Substitutions in a nanobody against a Pseudanabaena nucleic acid-binding protein

The starting design was a 118-residue nanobody (VHH) that sat with its CDR1 and CDR3 loops against a largely nonpolar surface of the target, a nucleic acid-binding protein from Pseudanabaena. Every structure and binding effect described here was computed, not measured. Residues are numbered sequentially along each chain, not by an antibody scheme.

Target sequence: MSLWILDTNHIRYLQNSHPNILKRLVVANPKDVAITDITAEEQIRGWLKFMDVKSERCVWAYKGFRDTLAYLGTINILNFDENAYQIYLDLKKQLTNRVGTKDLQIAAIALSVGGIVVTSNYKDFGQVPNLPIEDWTL

Starting design: QVQLVESGGGLVRPGGSLRLSCAASGSLFWFPKMGWYRQAPGKQRELVARIKSDGSTNYADSVKGRFTISRDNAKNAVYLQMNSLKPEDTAVYYCNALFKFFVTIDYWGQGTQVTVSS

Folding the sequences together gives this model.
């Protein structure tokens, strides 16, 4: 049983109408597709820059933030929990500074649950030992 | 790309029945809303029936009691059973599906002609 974990860039590509990601996604069952807390954080962070009471778009920004929180509650989001944290520490020691912190966190979550990271960044994720990788942009 | 393919249209006499089918190229679980719209010549496209992933339905007043929408997630299909057809039901019928995963996209089929005529 496969669990596909889309990295942050795959979500960005999907939001920018990438046809190959969408094509591959719709043949999968939603229960087998996930994102991580790392990607959920990025989605929320995208609203924070507009949530300024001095902005003409302030009300729109707070509504977008609320709608995003509600939406995230409906999808499969994997937690950066204690197991993932311990794997992250091992990976950081093993790989030093060769892979960025957020990518190591995603990789650690994937390893902790036996999932497949869906990414186009094989240069970084490929350095993680025993990590299954697929690229849905191809 | 998601594809929606309608079938089941045709020519039928008043009082007759037709069953429209709409097949999706992927899991229906990605589509919280699916439905049927129709467009007669010279008229705006109008909602006929909608079904949500939880099974709840909504019908245009003009078809209530005569049309039934259903979805079959195992077959990735949505159906419109049309009974007691009238000449005013003559139109091109379009399948519509709302995809939702970090984007919201409306997909439309090519349409299937339904003609109710003596």

The binder's CDR1 residues Ser27, Phe29 and Trp30 lay along the target's Leu25 to Val33, where a helix runs into a loop, and framework residue Val2 touched the target's Val26. In CDR3, Phe99 through Val103 covered a mostly helical patch that included the target's Ile11, Leu14, Gln15, Leu22, Leu25 and Tyr71. Each design was made from the best one so far, called the template, and compared with it. All substitutions were in the binder.

Design 1. Phe29Tyr added a hydroxyl to a CDR1 ring that rested on the target's Pro30. Once it was introduced, the predicted interaction strengthened, and this design became the template. Tyrosine kept the same contact, consistent with aromatic rings packing well against proline. No new contact explained the gain.

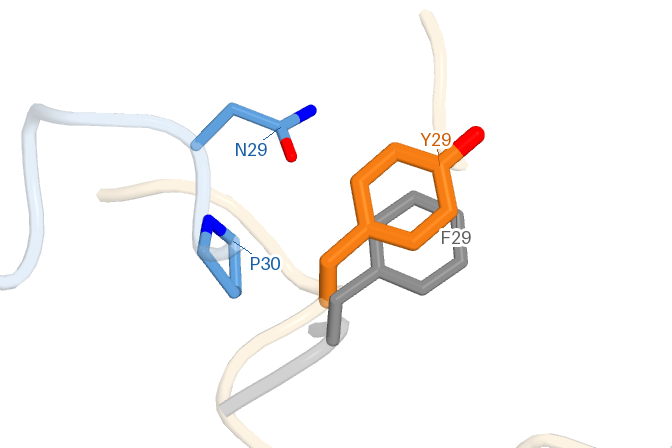
Phe29Tyr beside target Asn29 and Pro30, with the old side chain gray, the new one orange and target residues blue. Here and below, any dashes link polar atoms that lie close in one sampled model; the text goes by what most predictions agree on, which may be fewer bonds.

Design 2. Trp30Val/Phe99Met replaced two aromatics. Trp30 had hydrogen-bonded to the backbone of the target's Leu25 and Ala28 while touching them and Val26, Pro30 and Val33; Phe99 had covered the target's Leu22, Leu25 and Val26. The variant brought a large loss in predicted affinity and was dropped. It could not be placed reliably on the target. Valine lacks the indole's breadth and its NH donor, and methionine lacks a flat ring, so either could have been responsible.

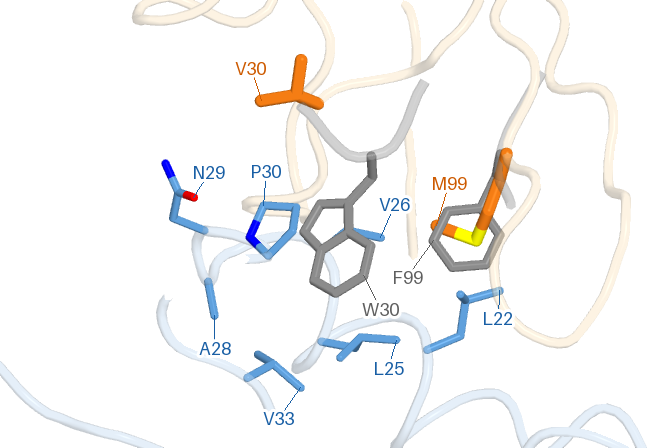
Trp30Val/Phe99Met laid onto the earlier design's pose, with target Leu22, Leu25, Val26, Ala28, Pro30 and Val33.

Design 3. Tyr29Glu/Pro32Ala changed the ring lying on the target's Pro30 and a CDR1 proline with no lasting target contact. Predicted affinity stood far below that of the template, which was retained. Glu29 still reached Pro30 and Ala32 stayed clear of the target, but the binder's Phe102 lost its backbone hydrogen bond to the target's Tyr71. A carboxylate may suit the nonpolar proline poorly, or removing the binder's own proline may have loosened CDR1.

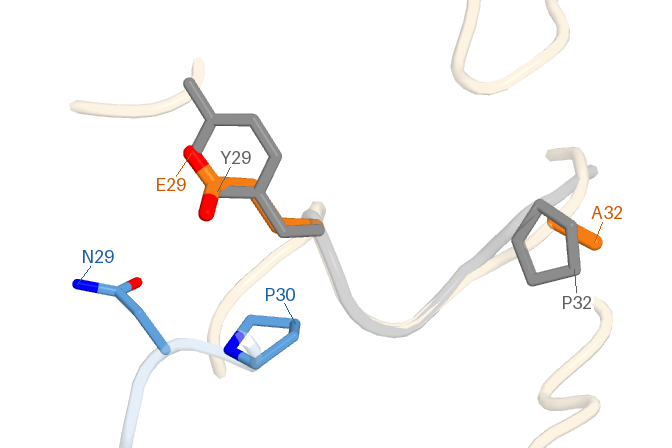
Tyr29Glu/Pro32Ala with target Asn29 and Pro30.

Design 4. Ser27Asn/Tyr29Leu altered a serine whose main chain hydrogen-bonded to that of the target's Val26, along with the tyrosine on the target's Pro30. This variant was predicted to be better able to bind and became the template. Both contacts persisted, so position 29 evidently did not need a ring. The contacts did not reveal which substitution helped.

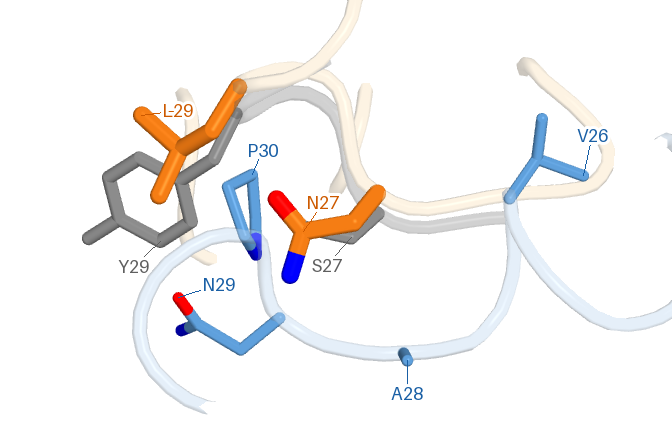
Ser27Asn/Tyr29Leu with target Val26, Ala28, Asn29 and Pro30.

Design 5. Phe99Val shortened the CDR3 side chain that spanned the target's Leu22, Leu25 and Val26. In the model, it left the binder much worse at binding, and it was not kept. Val99 touched only Val26. Valine is hydrophobic too, but was probably too short to cover this face of the helix.

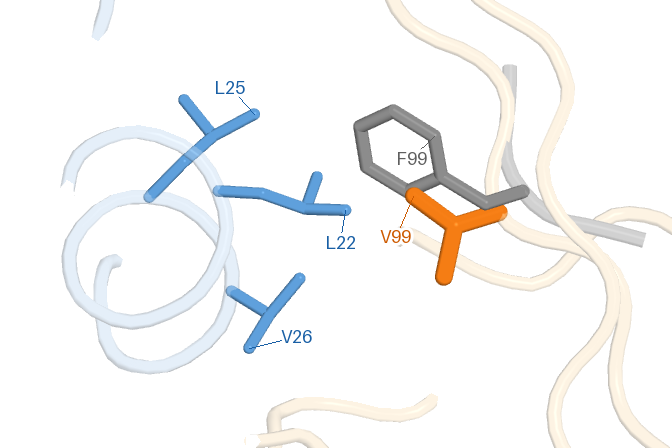
Phe99Val with target Leu22, Leu25 and Val26.

Design 6. Asn27Val/Phe102Asn changed the residue backbone-bonded to the target's Val26 and a deeply engaged CDR3 ring. Phe102 had sat among the target's Ile11, Gln15, Ile35, Gln43, Tyr71, Leu72 and Ile75, with its backbone hydrogen-bonded to Tyr71. With these substitutions the predicted interaction weakened sharply, and the template stayed. No dependable pose emerged. A small polar amide in a mostly hydrophobic pocket seemed the likelier cause, although Asn27Val was not tested alone.

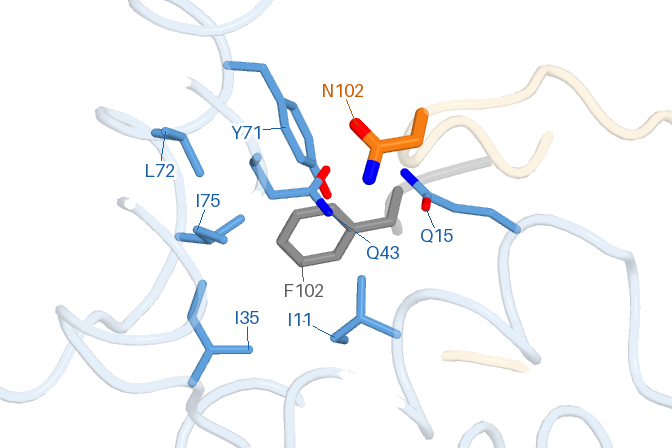
Phe102Asn, with the variant laid onto the earlier design's pose, among target Ile11, Gln15, Ile35, Gln43, Tyr71, Leu72 and Ile75.

Design 7. Asn27Ser/Leu98Gly restored the serine next to the target's Val26 and removed a CDR3 side chain that had no consistent target contact. The result was a loss in predicted affinity, and neither change was carried forward. Ser27 kept the main-chain hydrogen bond and Gly98 remained off the target, but the binder's Phe101 lost touch with the target's Ile11. Glycine may have made CDR3 more flexible, though its effect could not be separated from the serine's.

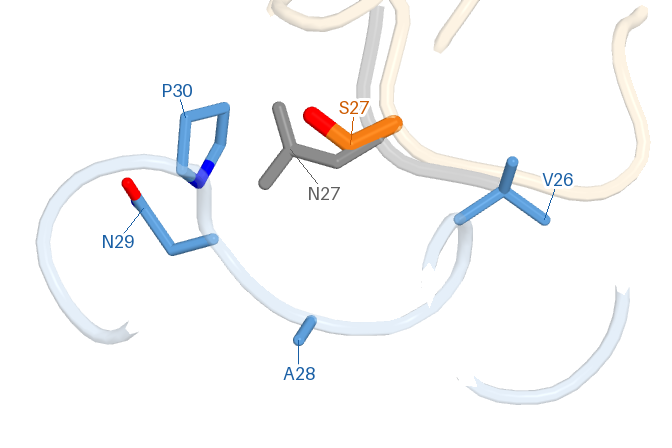
Asn27Ser with target Val26, Ala28, Asn29 and Pro30.

Design 8. Phe101Ile/Phe102Trp resized neighbouring CDR3 rings. Phe101 had contacted the target's Ile11, Leu14, Leu25, Val33 and Ile75, while Phe102 filled the pocket beside it. Computed affinity fell below the template's, and the design was set aside. Ile101 only grazed the target's Tyr71, Thr74 and Ile75. Trp102 picked up Leu14 and Leu25 but gave up Ile35, Gln43, Leu72 and the hydrogen bond to Tyr71, and the binder's Lys100 also left Tyr71. The indole seemed to occupy some of Phe101's former space instead of filling the original pocket.

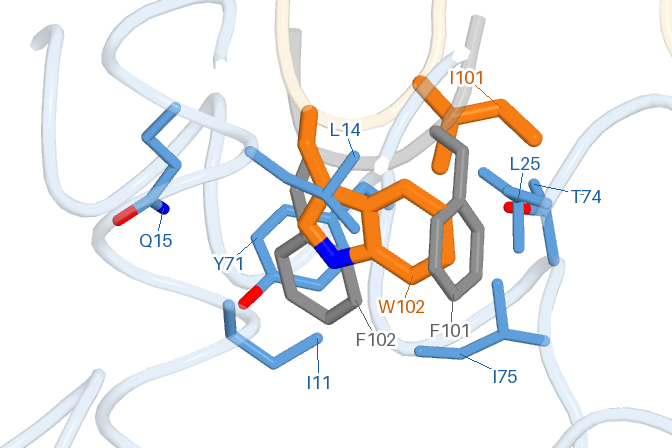
Phe101Ile/Phe102Trp with target Ile11, Leu14, Gln15, Leu25, Tyr71, Thr74 and Ile75.

Design 9. Ile105Leu swapped a CDR3 residue touching the target's Leu22 for its isomer. The variant was expected to be about as able to bind as the template, which remained in place. Leu105 made the same contact, suggesting that the branching of the side chain mattered little here.

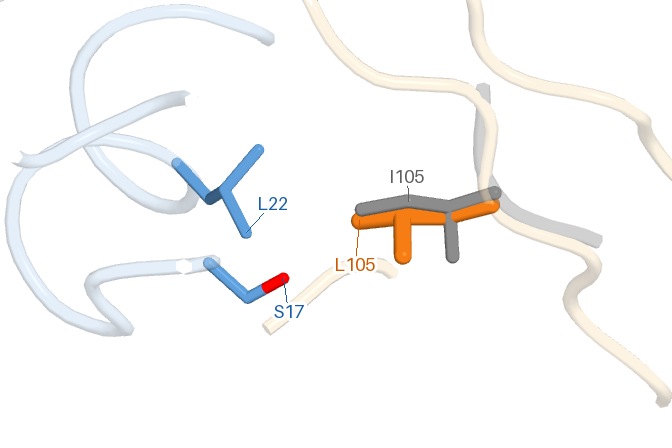
Ile105Leu with target Ser17 and Leu22.

Design 10. Phe99Asp/Phe102Leu removed the ring on the target's Leu22, Leu25 and Val26 and the ring in the pocket by the target's Tyr71. In the model, the binder appeared far worse at binding, and the design was discarded. Its placement was too uncertain to assign contacts. Aspartate would bring charge to a nonpolar surface and leucine might underfill the pocket, but their shares of the loss were unknown.

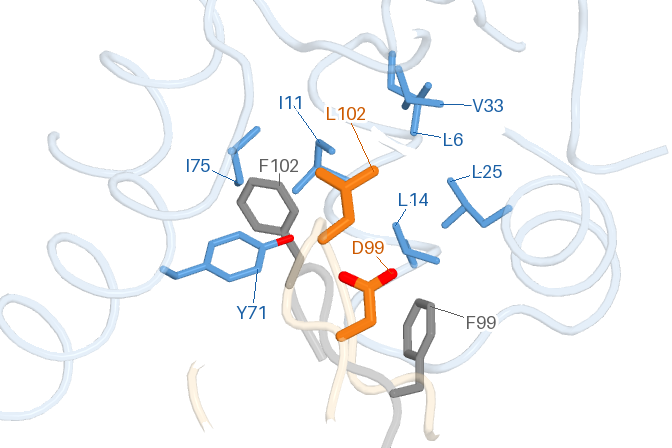
Phe99Asp/Phe102Leu with target Leu6, Ile11, Leu14, Leu25, Val33, Tyr71 and Ile75.

Design 11. Phe99Val/Phe101Val shrank both rings that met the target's Leu25, the latter also reaching Ile11, Leu14, Val33 and Ile75. Once the pair was introduced, the modelled interaction weakened greatly, so the template was kept. Val99 had no stable contact and Val101 merely brushed Ile75. The binder's Phe102 traded the target's Gln15 and Gln43 for Leu14 and Leu25, and its Lys100 left Tyr71. As in design 8, the loop seemed to shift toward the vacated space. Phe99Val alone had already caused a large predicted loss, so the cost of Phe101Val was unclear.

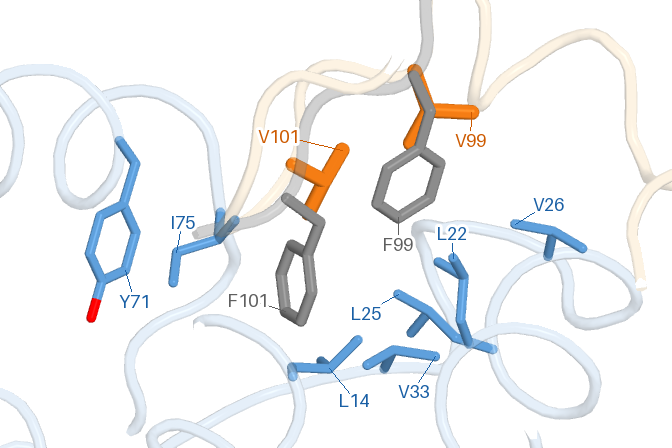
Phe99Val/Phe101Val with target Leu14, Leu22, Leu25, Val26, Val33, Tyr71 and Ile75.

Design 12. Phe99Tyr added a hydroxyl to the ring on the target's Leu22, Leu25 and Val26. It gave a loss in predicted affinity, milder than with valine, and was not adopted. Tyr99 held Leu22 and Val26 but not Leu25. The ring probably preserved much of the packing, while the polar hydroxyl fitted poorly among aliphatic side chains.

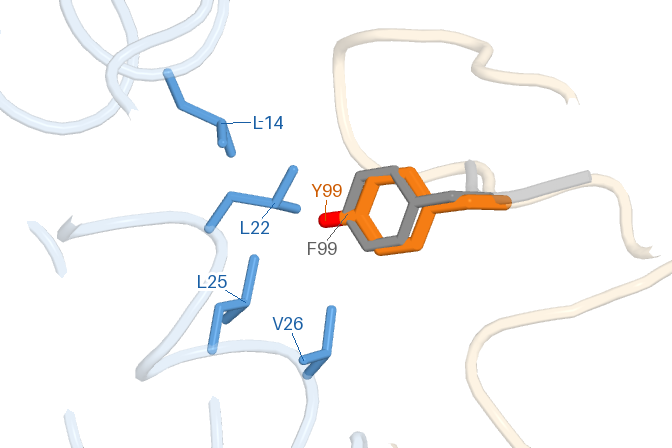
Phe99Tyr with target Leu14, Leu22, Leu25 and Val26.

Design 13. Leu29Val shortened the CDR1 side chain on the target's Pro30. Predicted affinity stood below that of the template, and leucine was retained. Val29 still touched Pro30, but the binder's Phe101 lost the target's Ile11. A short, beta-branched residue may have covered the proline less fully or shifted the binder slightly.

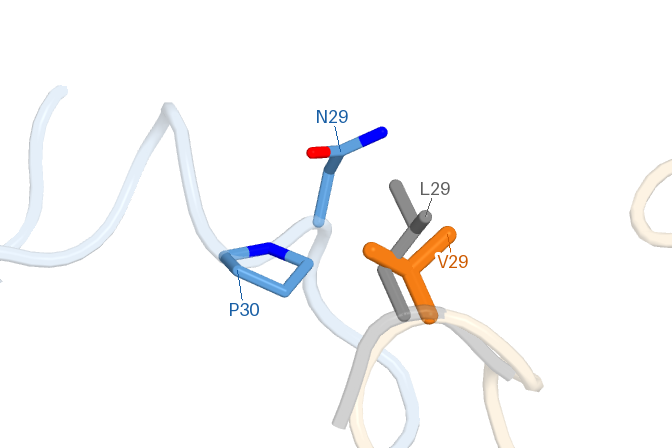
Leu29Val with target Asn29 and Pro30.

Design 14. Gly26Ile/Asn27Ser changed a CDR1 glycine that scarcely reached the target's Val26 and the asparagine backbone-bonded to that same valine. The variant was predicted to be better able to bind and became the template. Ile26 packed against Val26, while Ser27 lost the hydrogen bond and only skimmed the target's Pro30. The binder's Val103 gained contact with the target's Gln15, whereas Trp30 lost its hydrogen bond to the target's Leu25 and Phe99 no longer touched that leucine. The added nonpolar packing plausibly outweighed these losses, but Gly26Ile was not tested alone.

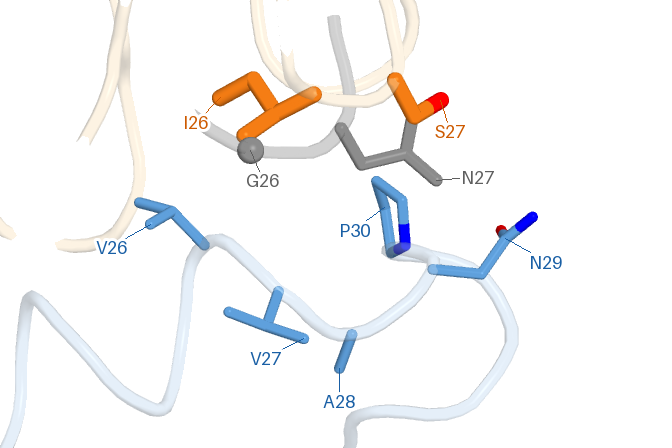
Gly26Ile/Asn27Ser with target Val26, Val27, Ala28, Asn29 and Pro30.

Design 15. Ile105Glu put a charge on the residue touching the target's Leu22. In the model, it left the binder worse at binding, and the template stood. Glu105 left Leu22 and lay loosely by the target's Gln15 and Ser17. The binder's Val2 lost Val26, and Trp30 lost Val33 and its hydrogen bond to Ala28. New contacts formed from the binder's Pro32, Phe99 and Lys100 to the target's Thr74, Leu25 and Pro30, respectively. The carboxylate probably turned away from the leucine, with the binder settling into a less favorable position.

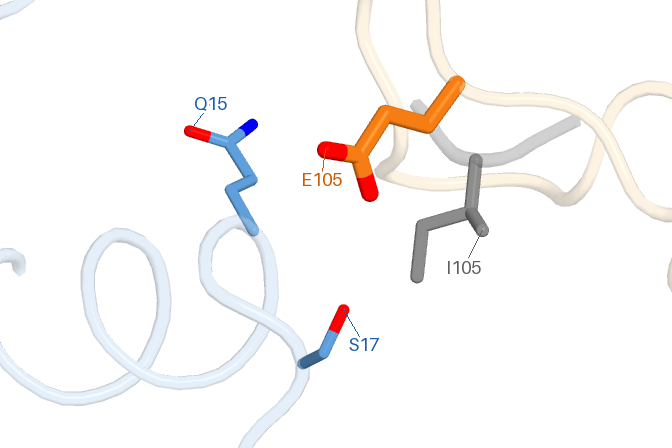
Ile105Glu near target Gln15 and Ser17, with the old binder laid onto the new pose.

Design 14 was the best overall, with a confidently modelled interface and predicted binding far better than at the start. It differed from the starting design by Gly26Ile/Phe29Leu, position 27 having returned to serine.

Final design: QVQLVESGGGLVRPGGSLRLSCAASISLLWFPKMGWYRQAPGKQRELVARIKSDGSTNYADSVKGRFTISRDNAKNAVYLQMNSLKPEDTAVYYCNALFKFFVTIDYWGQGTQVTVSS

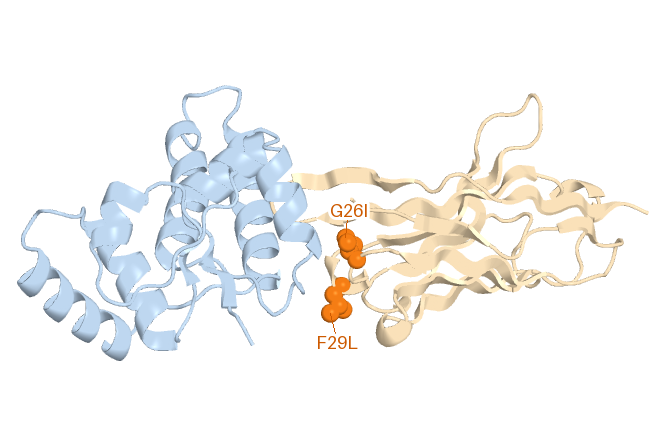
The whole final complex, with the target pale blue, the binder pale orange and side chains that differ from the start as orange spheres.

Overall, the predictions favored broad hydrophobic coverage of this target. Phe99 on the target's Leu22 and Val26 had the most direct support, since both valine and tyrosine did worse alone. They also favored keeping Phe101 against the target's Ile11, Leu14, Leu25 and Val33, Phe102 in the pocket by Tyr71, and Trp30 hydrogen-bonded to the backbone of Ala28, although these were only ever replaced in pairs of substitutions.

Around that core, the predictions favored a sizeable uncharged side chain, such as leucine or tyrosine, at binder position 29 over the target's Pro30, and isoleucine or leucine at 105 against Leu22. Ile26, paired with Ser27, suited the target's Val26. They argued against shrinking the interface aromatics or placing acidic residues on these nonpolar patches. They also suggested caution with the binder's Pro32 and Leu98, which may have shaped the loops without steadily touching the target.